The target is an HxlR family transcriptional regulator from Actinomycetes. Its binding site is largely helical, combining hydrophobic patches with charged side chains and a stretch of loop.

Target sequence: MIIRCLEGAPRRFSELRVPLRRVMPKVLTASLRALERDGFVERAVYPGSLPRVEYALTPLGRGLLGPLEVACAWAGEHWEELLDAREAYGEVGRRRVG

Starting binder, an 83-residue minibinder: SRKRRIARLMLEFAREILDELREEMERRGASRRAEDAAAEMSDDLEELEEAVEEEDEDEEALYESSPLVLETIAAMYLGAINQ

Backbone model:
């Protein structure tokens, strides 16, 4: 999700909050910090009228996070199927909605 | 609910990857910075794991936050194995 938001352009925190508005703010902050510490994301300061710091993928981030983003996007579309498969494996027979 | 169960599944994957990350960091003698980042994510993961089991937490927030934690930990692991 963060990877997809940054893939096209640098983003301010407030811009990341729009597609990620339901994510707990502390989780978004912690994730950005972790990615920055590992060298996948950088904080960039833009001079002039831009009021804020922007986040961008580094060359390392683009190379390592691209394949990850593809897997995460696929999983995001299939989490219900993954859950169903996991629950079916743990049970013999049919599942009832509780 | 299904969203809560899906969030739990996401957190289970995240936990497994975090465990692998910590083992890899031990094998490589990870830096203080890498250990601090992993500890921070471990704290966030633990908080979400507790929240998903309490069933009185905002399940939409859990459903939307869990994949971000998973993605971040997976990225950290990929970084570790490529060093």
């Amino acid at each position: 999700m963060i990877i997809r938001c940054l893939e096209g352009a640098p983003r301010r925190f407030s811009e990341l909050r729009v597609p990620l508005r339901r994510v707990m703010p502390k989780v978004l902050t912690a994730s950005l910090r972790a990615l920055e510490r590992d060298g996948f994301v950088e904080r960039a300061v833009y001079p002039g009228s831009l009021p804020r710091v922007e986040y961008a993928l580094t060359p390392l981030g683009r190379g390592l996070l691209g394949p990850l983003e593809v897997a995460c996007a696929w999983a995001g579309e299939h989490w219900e199927e993954l859950l169903d498969a996991r629950e079916a494996y743990g049970e013999v027979g049919r599942r009832r909605v509780g | 609910s299904r969203k809560r169960r899906i969030a739990r599944l996401m957190l289970e994957f995240a936990r497994e990857i975090l465990d692998e990350l910590r083992e890899e960091m031990e094998r490589r003698g990870a830096s203080r910075r890498a250990e601090d980042a992993a500890a921070e994510m471990s704290d966030d993961l633990e908080e979400l794991e507790e929240a998903v089991e309490e069933e009185d937490e905002d399940e939409e927030a859990l459903y939307e936050s869990s994949p971000l934690v998973l993605e971040t930990i997976a990225a950290m692991y990929l970084g570790a194995i490529n060093q």

Binder helix 1 lay against target W79 and L83, helix 2 passed target K26 and R37, and helix 3 ran from the target's R22–M24 loop across S31 toward L64. All structures and binding outcomes here are predictions, with no experimental measurements behind them.

## Candidate 1

I6K, E47Q and E64K changed the starting binder, the initial lead. I6 had packed against target W79, E80 and L83, E47 had paired with target K26, and E64 had touched target R22 and V23. The predicted binding outlook was strongly negative. No reliable pose emerged; lysine may have suited the greasy patch poorly, but no substitution was isolated.

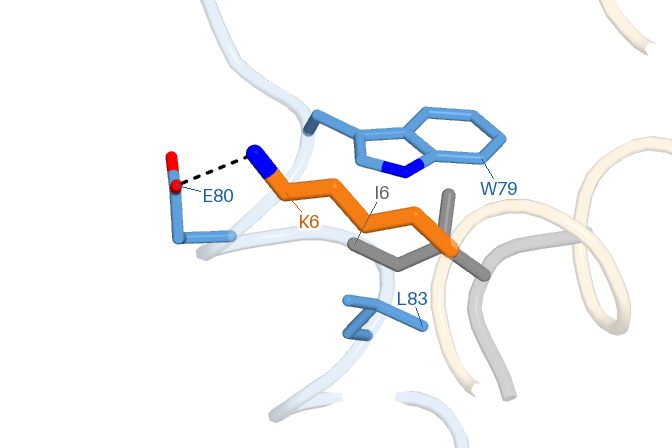
I6K beside target W79, E80 and L83, with the old side chain gray, the new one orange and target residues blue. The close-ups each come from a single predicted structure, whose polar contacts are dashed; a bond that most other predictions lack is treated as absent in the text.

## Candidate 2

E60D shortened an acid that formed a salt bridge with target R22. Predicted affinity matched the current lead, which stayed. Aspartate kept the bridge, suggesting that either length could reach.

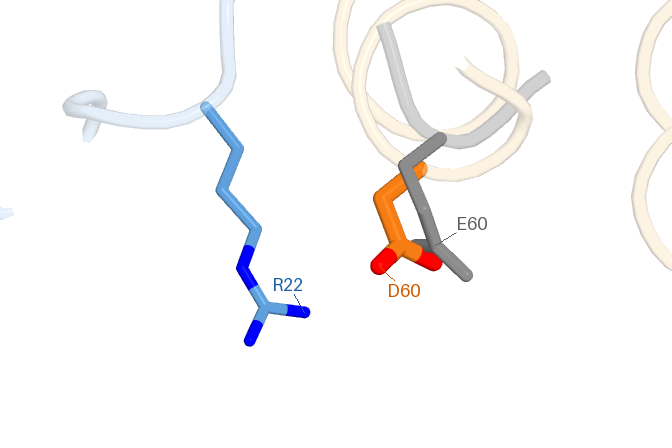
E60D beside target R22.

## Candidate 3

G79N added a side chain where glycine had grazed target F40 and L64. This form was predicted to grip about as tightly and was not kept. Asparagine met target D38 and F40, so there was apparently room but little reward.

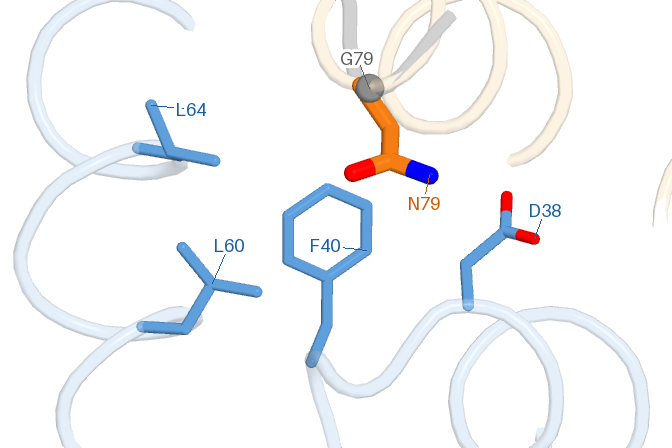
G79N near target D38, F40, L60 and L64.

## Candidate 4

I6M replaced the isoleucine against target W79, E80 and L83. The variant seemed, in the model, to bind about as strongly as the current lead and was dropped. Methionine, also hydrophobic, kept all three contacts.

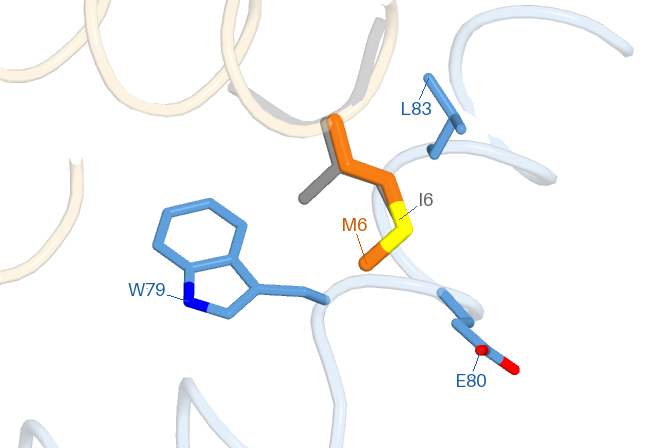
I6M against target W79, E80 and L83.

## Candidate 5

L9E, R33I and T72N came together. L9 had packed against target W79, L82 and L83, binder R33 had made a backbone hydrogen bond with target R37 despite their like charges, and T72 had hydrogen-bonded to target S31 and touched L35. The computed outlook was much poorer. Without a dependable pose, blame could not be apportioned.

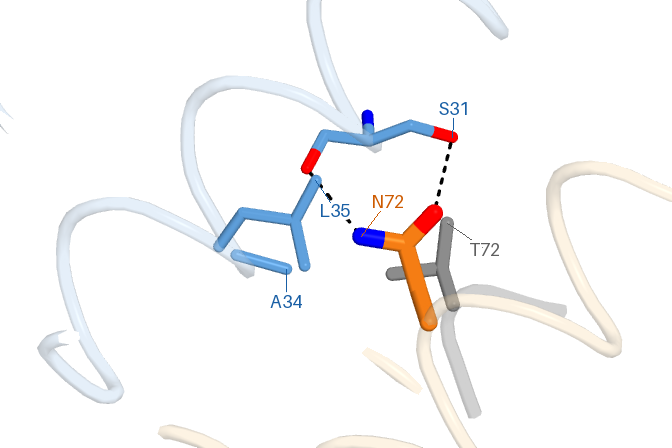
T72N near target S31, A34 and L35.

## Candidate 6

L9E alone altered the leucine against target W79, L82 and L83. Predicted affinity decreased, and the current lead stood. Glutamate touched only L83, and binder E12 lost its salt bridge to target R86. Charge probably suited this hydrophobic patch badly, though the milder loss suggested that candidate 5's other substitutions had also contributed.

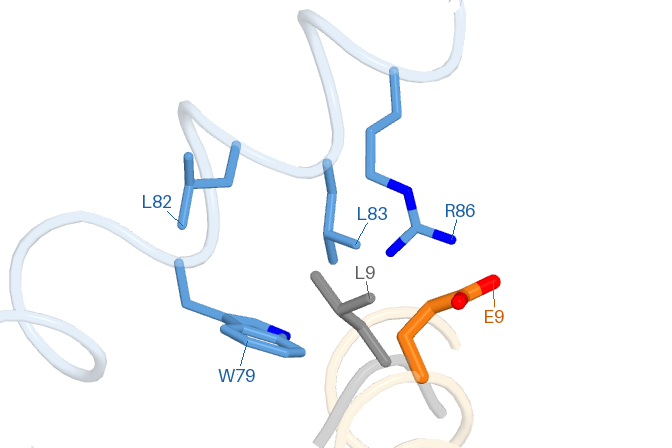
L9E near target W79, L82, L83 and R86.

## Candidate 7

M76L replaced a methionine resting on target A34. This form was predicted to grip more tightly and became the current lead. Leucine kept A34 and added target D38, while binder D36, E40 and L62 gained contacts. Its branched, less flexible side chain may have fitted more snugly.

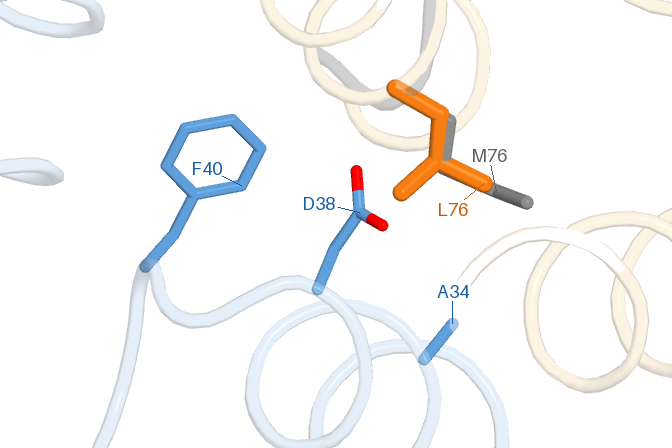
M76L beside target A34, D38 and F40.

## Candidate 8

L9R, E12K and E47D altered the leucine against target W79, L82 and R86, and the acids paired with target R86 and K26. Modelled binding appeared far weaker than the current lead's. No trustworthy pose formed, plausibly because two new positive charges faced R86.

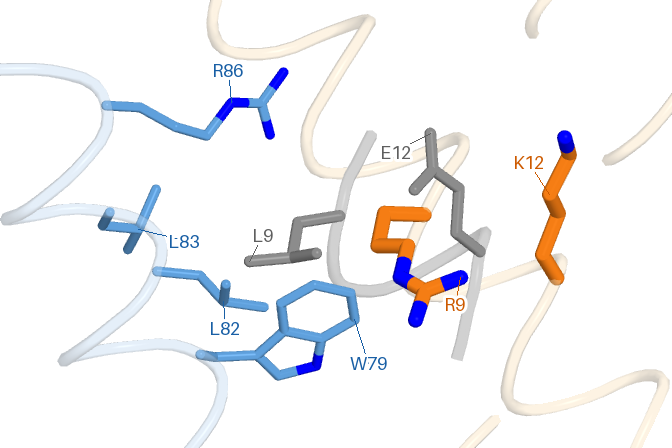
L9R and E12K near target W79, L82, L83 and R86.

## Candidate 9

R5Y, L68P and V69L were combined. R5 had touched target L83 and paired with E87, binder L68 had nestled among target I2, V27, L28 and S31, and V69 had brushed target V27. The predicted outlook was sharply negative. The placement became uncertain; proline, which disrupts helices, was a reasonable but unproven suspect.

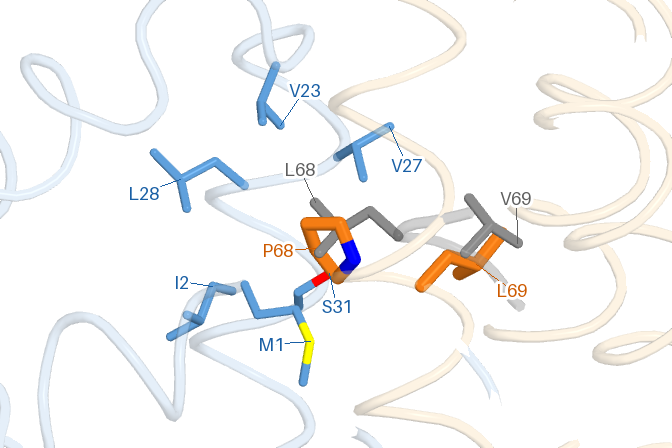
L68P and V69L near target M1, I2, V23, V27, L28 and S31.

## Candidate 10

R2Y, E64Y and T72L came next. R2 had bonded to target D84 and the E80 backbone, E64 had touched target R22 and V23, and T72 had contacted target S31 and L35. Computed affinity fell far below the current lead's. No convincing pose remained, perhaps partly because leucine could not hydrogen-bond to S31.

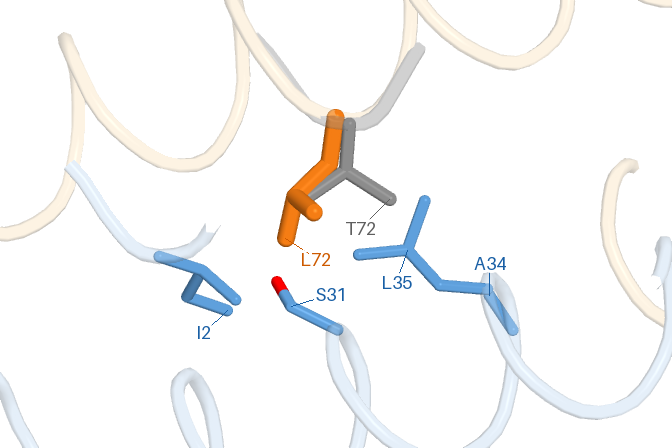
T72L, laid onto the earlier design's pose, near target I2, S31, A34 and L35.

## Candidate 11

M10Q, E40D and P67R changed the methionine on target W79, the glutamate paired with target R33 and R37, and the proline on target M1. This form was expected to grip more tightly, and all three were carried forward. Q10 still touched W79, D40 kept both salt bridges, and R67 only skimmed target C72, G76 and W79. Removing proline may have steadied helix 3, but no substitution could be credited individually.

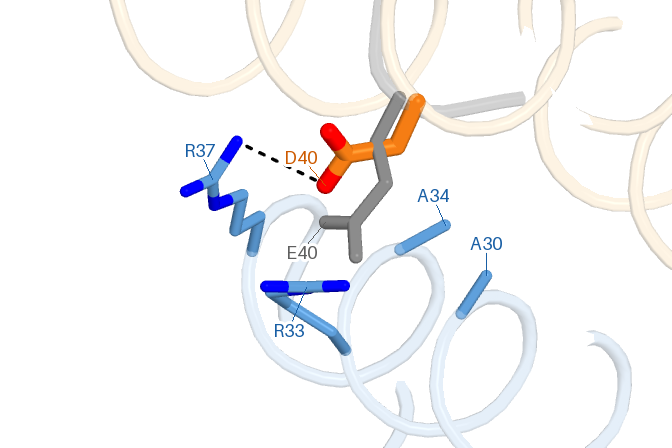
E40D near target A30, R33, A34 and R37.

## Candidate 12

D36E lengthened an acid that touched target R37 and made a backbone hydrogen bond with it. Predicted binding seemed about as strong as before, so the current lead stayed. Glutamate added a salt bridge to R37, perhaps worth little because binder D40 already paired with it.

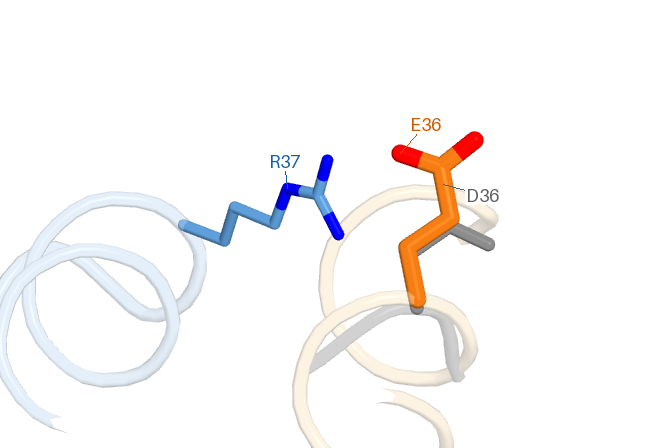
D36E beside target R37.

## Candidate 13

A34Q, D36E and M41T all lay in helix 2. Binder A34 had grazed target D38, D36 had contacted target R37, and M41 had rested on target A34. The predicted outlook was positive, making this the current lead. Q34 and E36 had no lasting target contacts, and T41 only brushed target A34 and R37, so the contacts did not explain the gain.

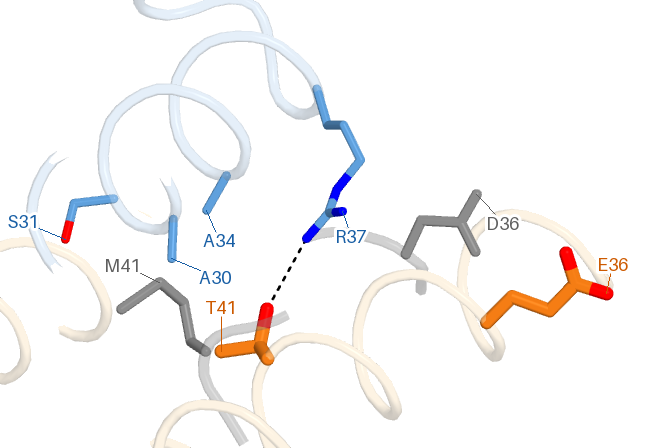
M41T and D36E near target A30, S31, A34 and R37.

## Candidate 14

Y63T replaced a tyrosine that only lightly touched target G76 and W79. Predicted affinity dropped steeply relative to the current lead. No reliable pose survived, which such faint contacts could not explain; the ring may have supported the binder's own fold.

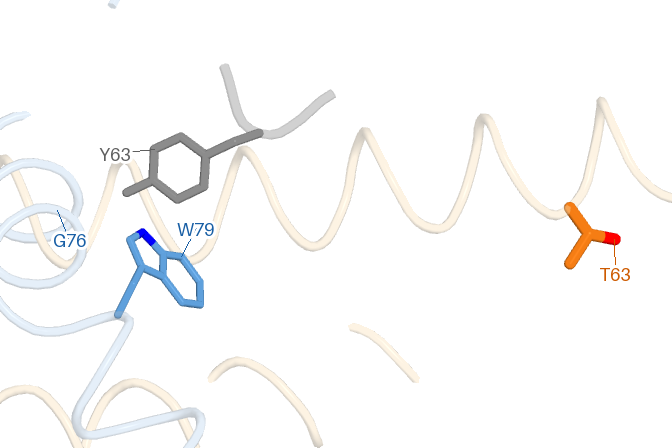
Y63T, laid onto the earlier design's pose, near target G76 and W79.

## Candidate 15

R5N, Q10Y and S65L were combined. R5 had contacted target L83 and E87, Q10 had touched target W79, and S65 had hydrogen-bonded to the target's M24 backbone beside V27. This form was predicted to grip far less tightly. Its pose was uncertain, possibly reflecting the loss of that hydrogen bond or the E87 salt bridge.

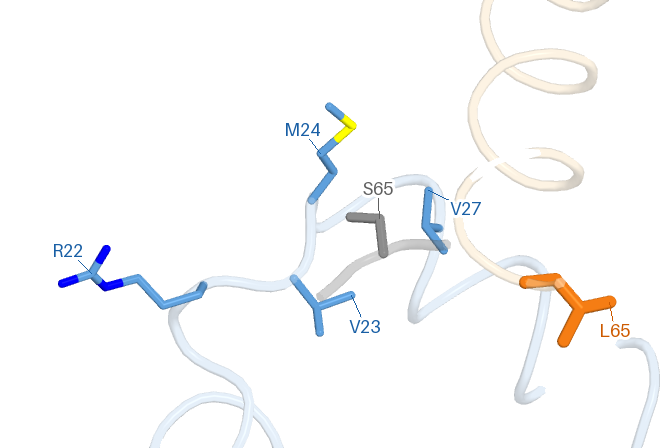
S65L, laid onto the earlier design's pose, near target R22, V23, M24 and V27.

## Candidate 16

S65L, L68Y and T72M changed helix 3. S65 and T72 had hydrogen-bonded to target M24 and S31, respectively, and binder L68 had packed against target I2, V23, L28 and S31. Modelled binding seemed far weaker than the current lead's. No credible pose appeared; three larger side chains probably crowded the surface while giving up both hydrogen bonds.

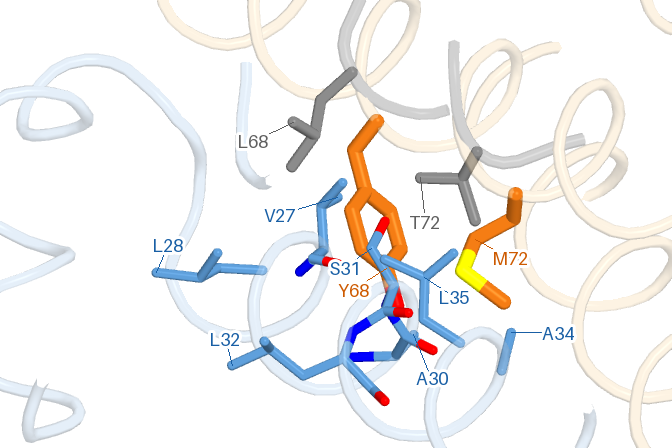
L68Y and T72M, laid onto the earlier design's pose, near target V27, L28, A30, S31, L32, A34 and L35.

## Candidate 17

E47K, E64F and L76V altered the acid paired with target K26, the glutamate on target R22 and V23, and the leucine on target A34, D38 and F40. The predicted outlook was neutral, and the current lead stayed. K47 had no stable contact, F64 kept both partners, and V76 retained only D38. Binder E60 regained its bridge to target R22, so gains may have offset losses.

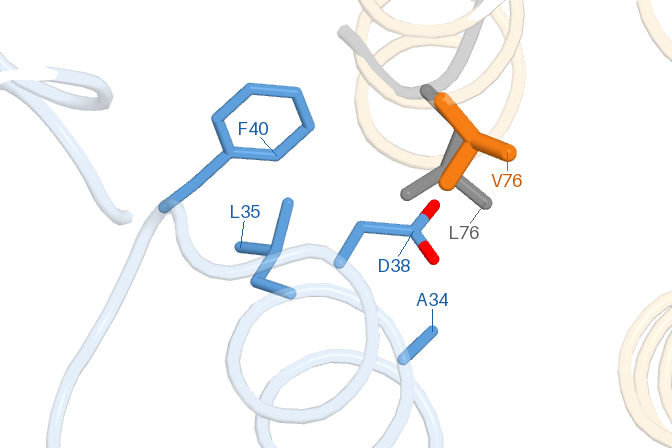
L76V near target A34, L35, D38 and F40.

## What the target wants

Candidate 13 was best overall, with far better predicted binding than the start and a confidently modelled interface. It carried M10Q, A34Q, D36E, E40D, M41T, P67R and M76L.

Final sequence: SRKRRIARLQLEFAREILDELREEMERRGASRRQEEAAADTSDDLEELEEAVEEEDEDEEALYESSRLVLETIAALYLGAINQ

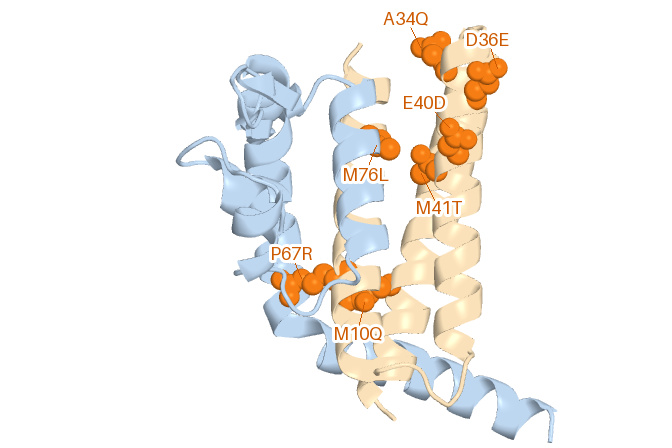
The final complex, with the target pale blue, the binder pale orange and side chains differing from the start as orange spheres.

The predictions favor hydrophobic side chains against target W79, L82 and L83: isoleucine or methionine at binder position 6 and leucine at 9, supported by F13 and L70. Along helix 3, they favor leucine at 76 and retaining Y63. They also support keeping binder L68 between the small hydrogen-bonding residues S65 and T72, although those three were changed only in combinations.

Around this core, binder R2, R5, E12 and D40 paired with target D84, E87, R86 and R37, respectively. Binder positions 47, 60 and 64 appeared more tolerant, and an extra salt bridge did not guarantee a predicted gain.

The predictions argue against charge at binder position 9 and, less directly, against lysine at 6, positive charge facing target R86, and proline or extra bulk in the middle of helix 3.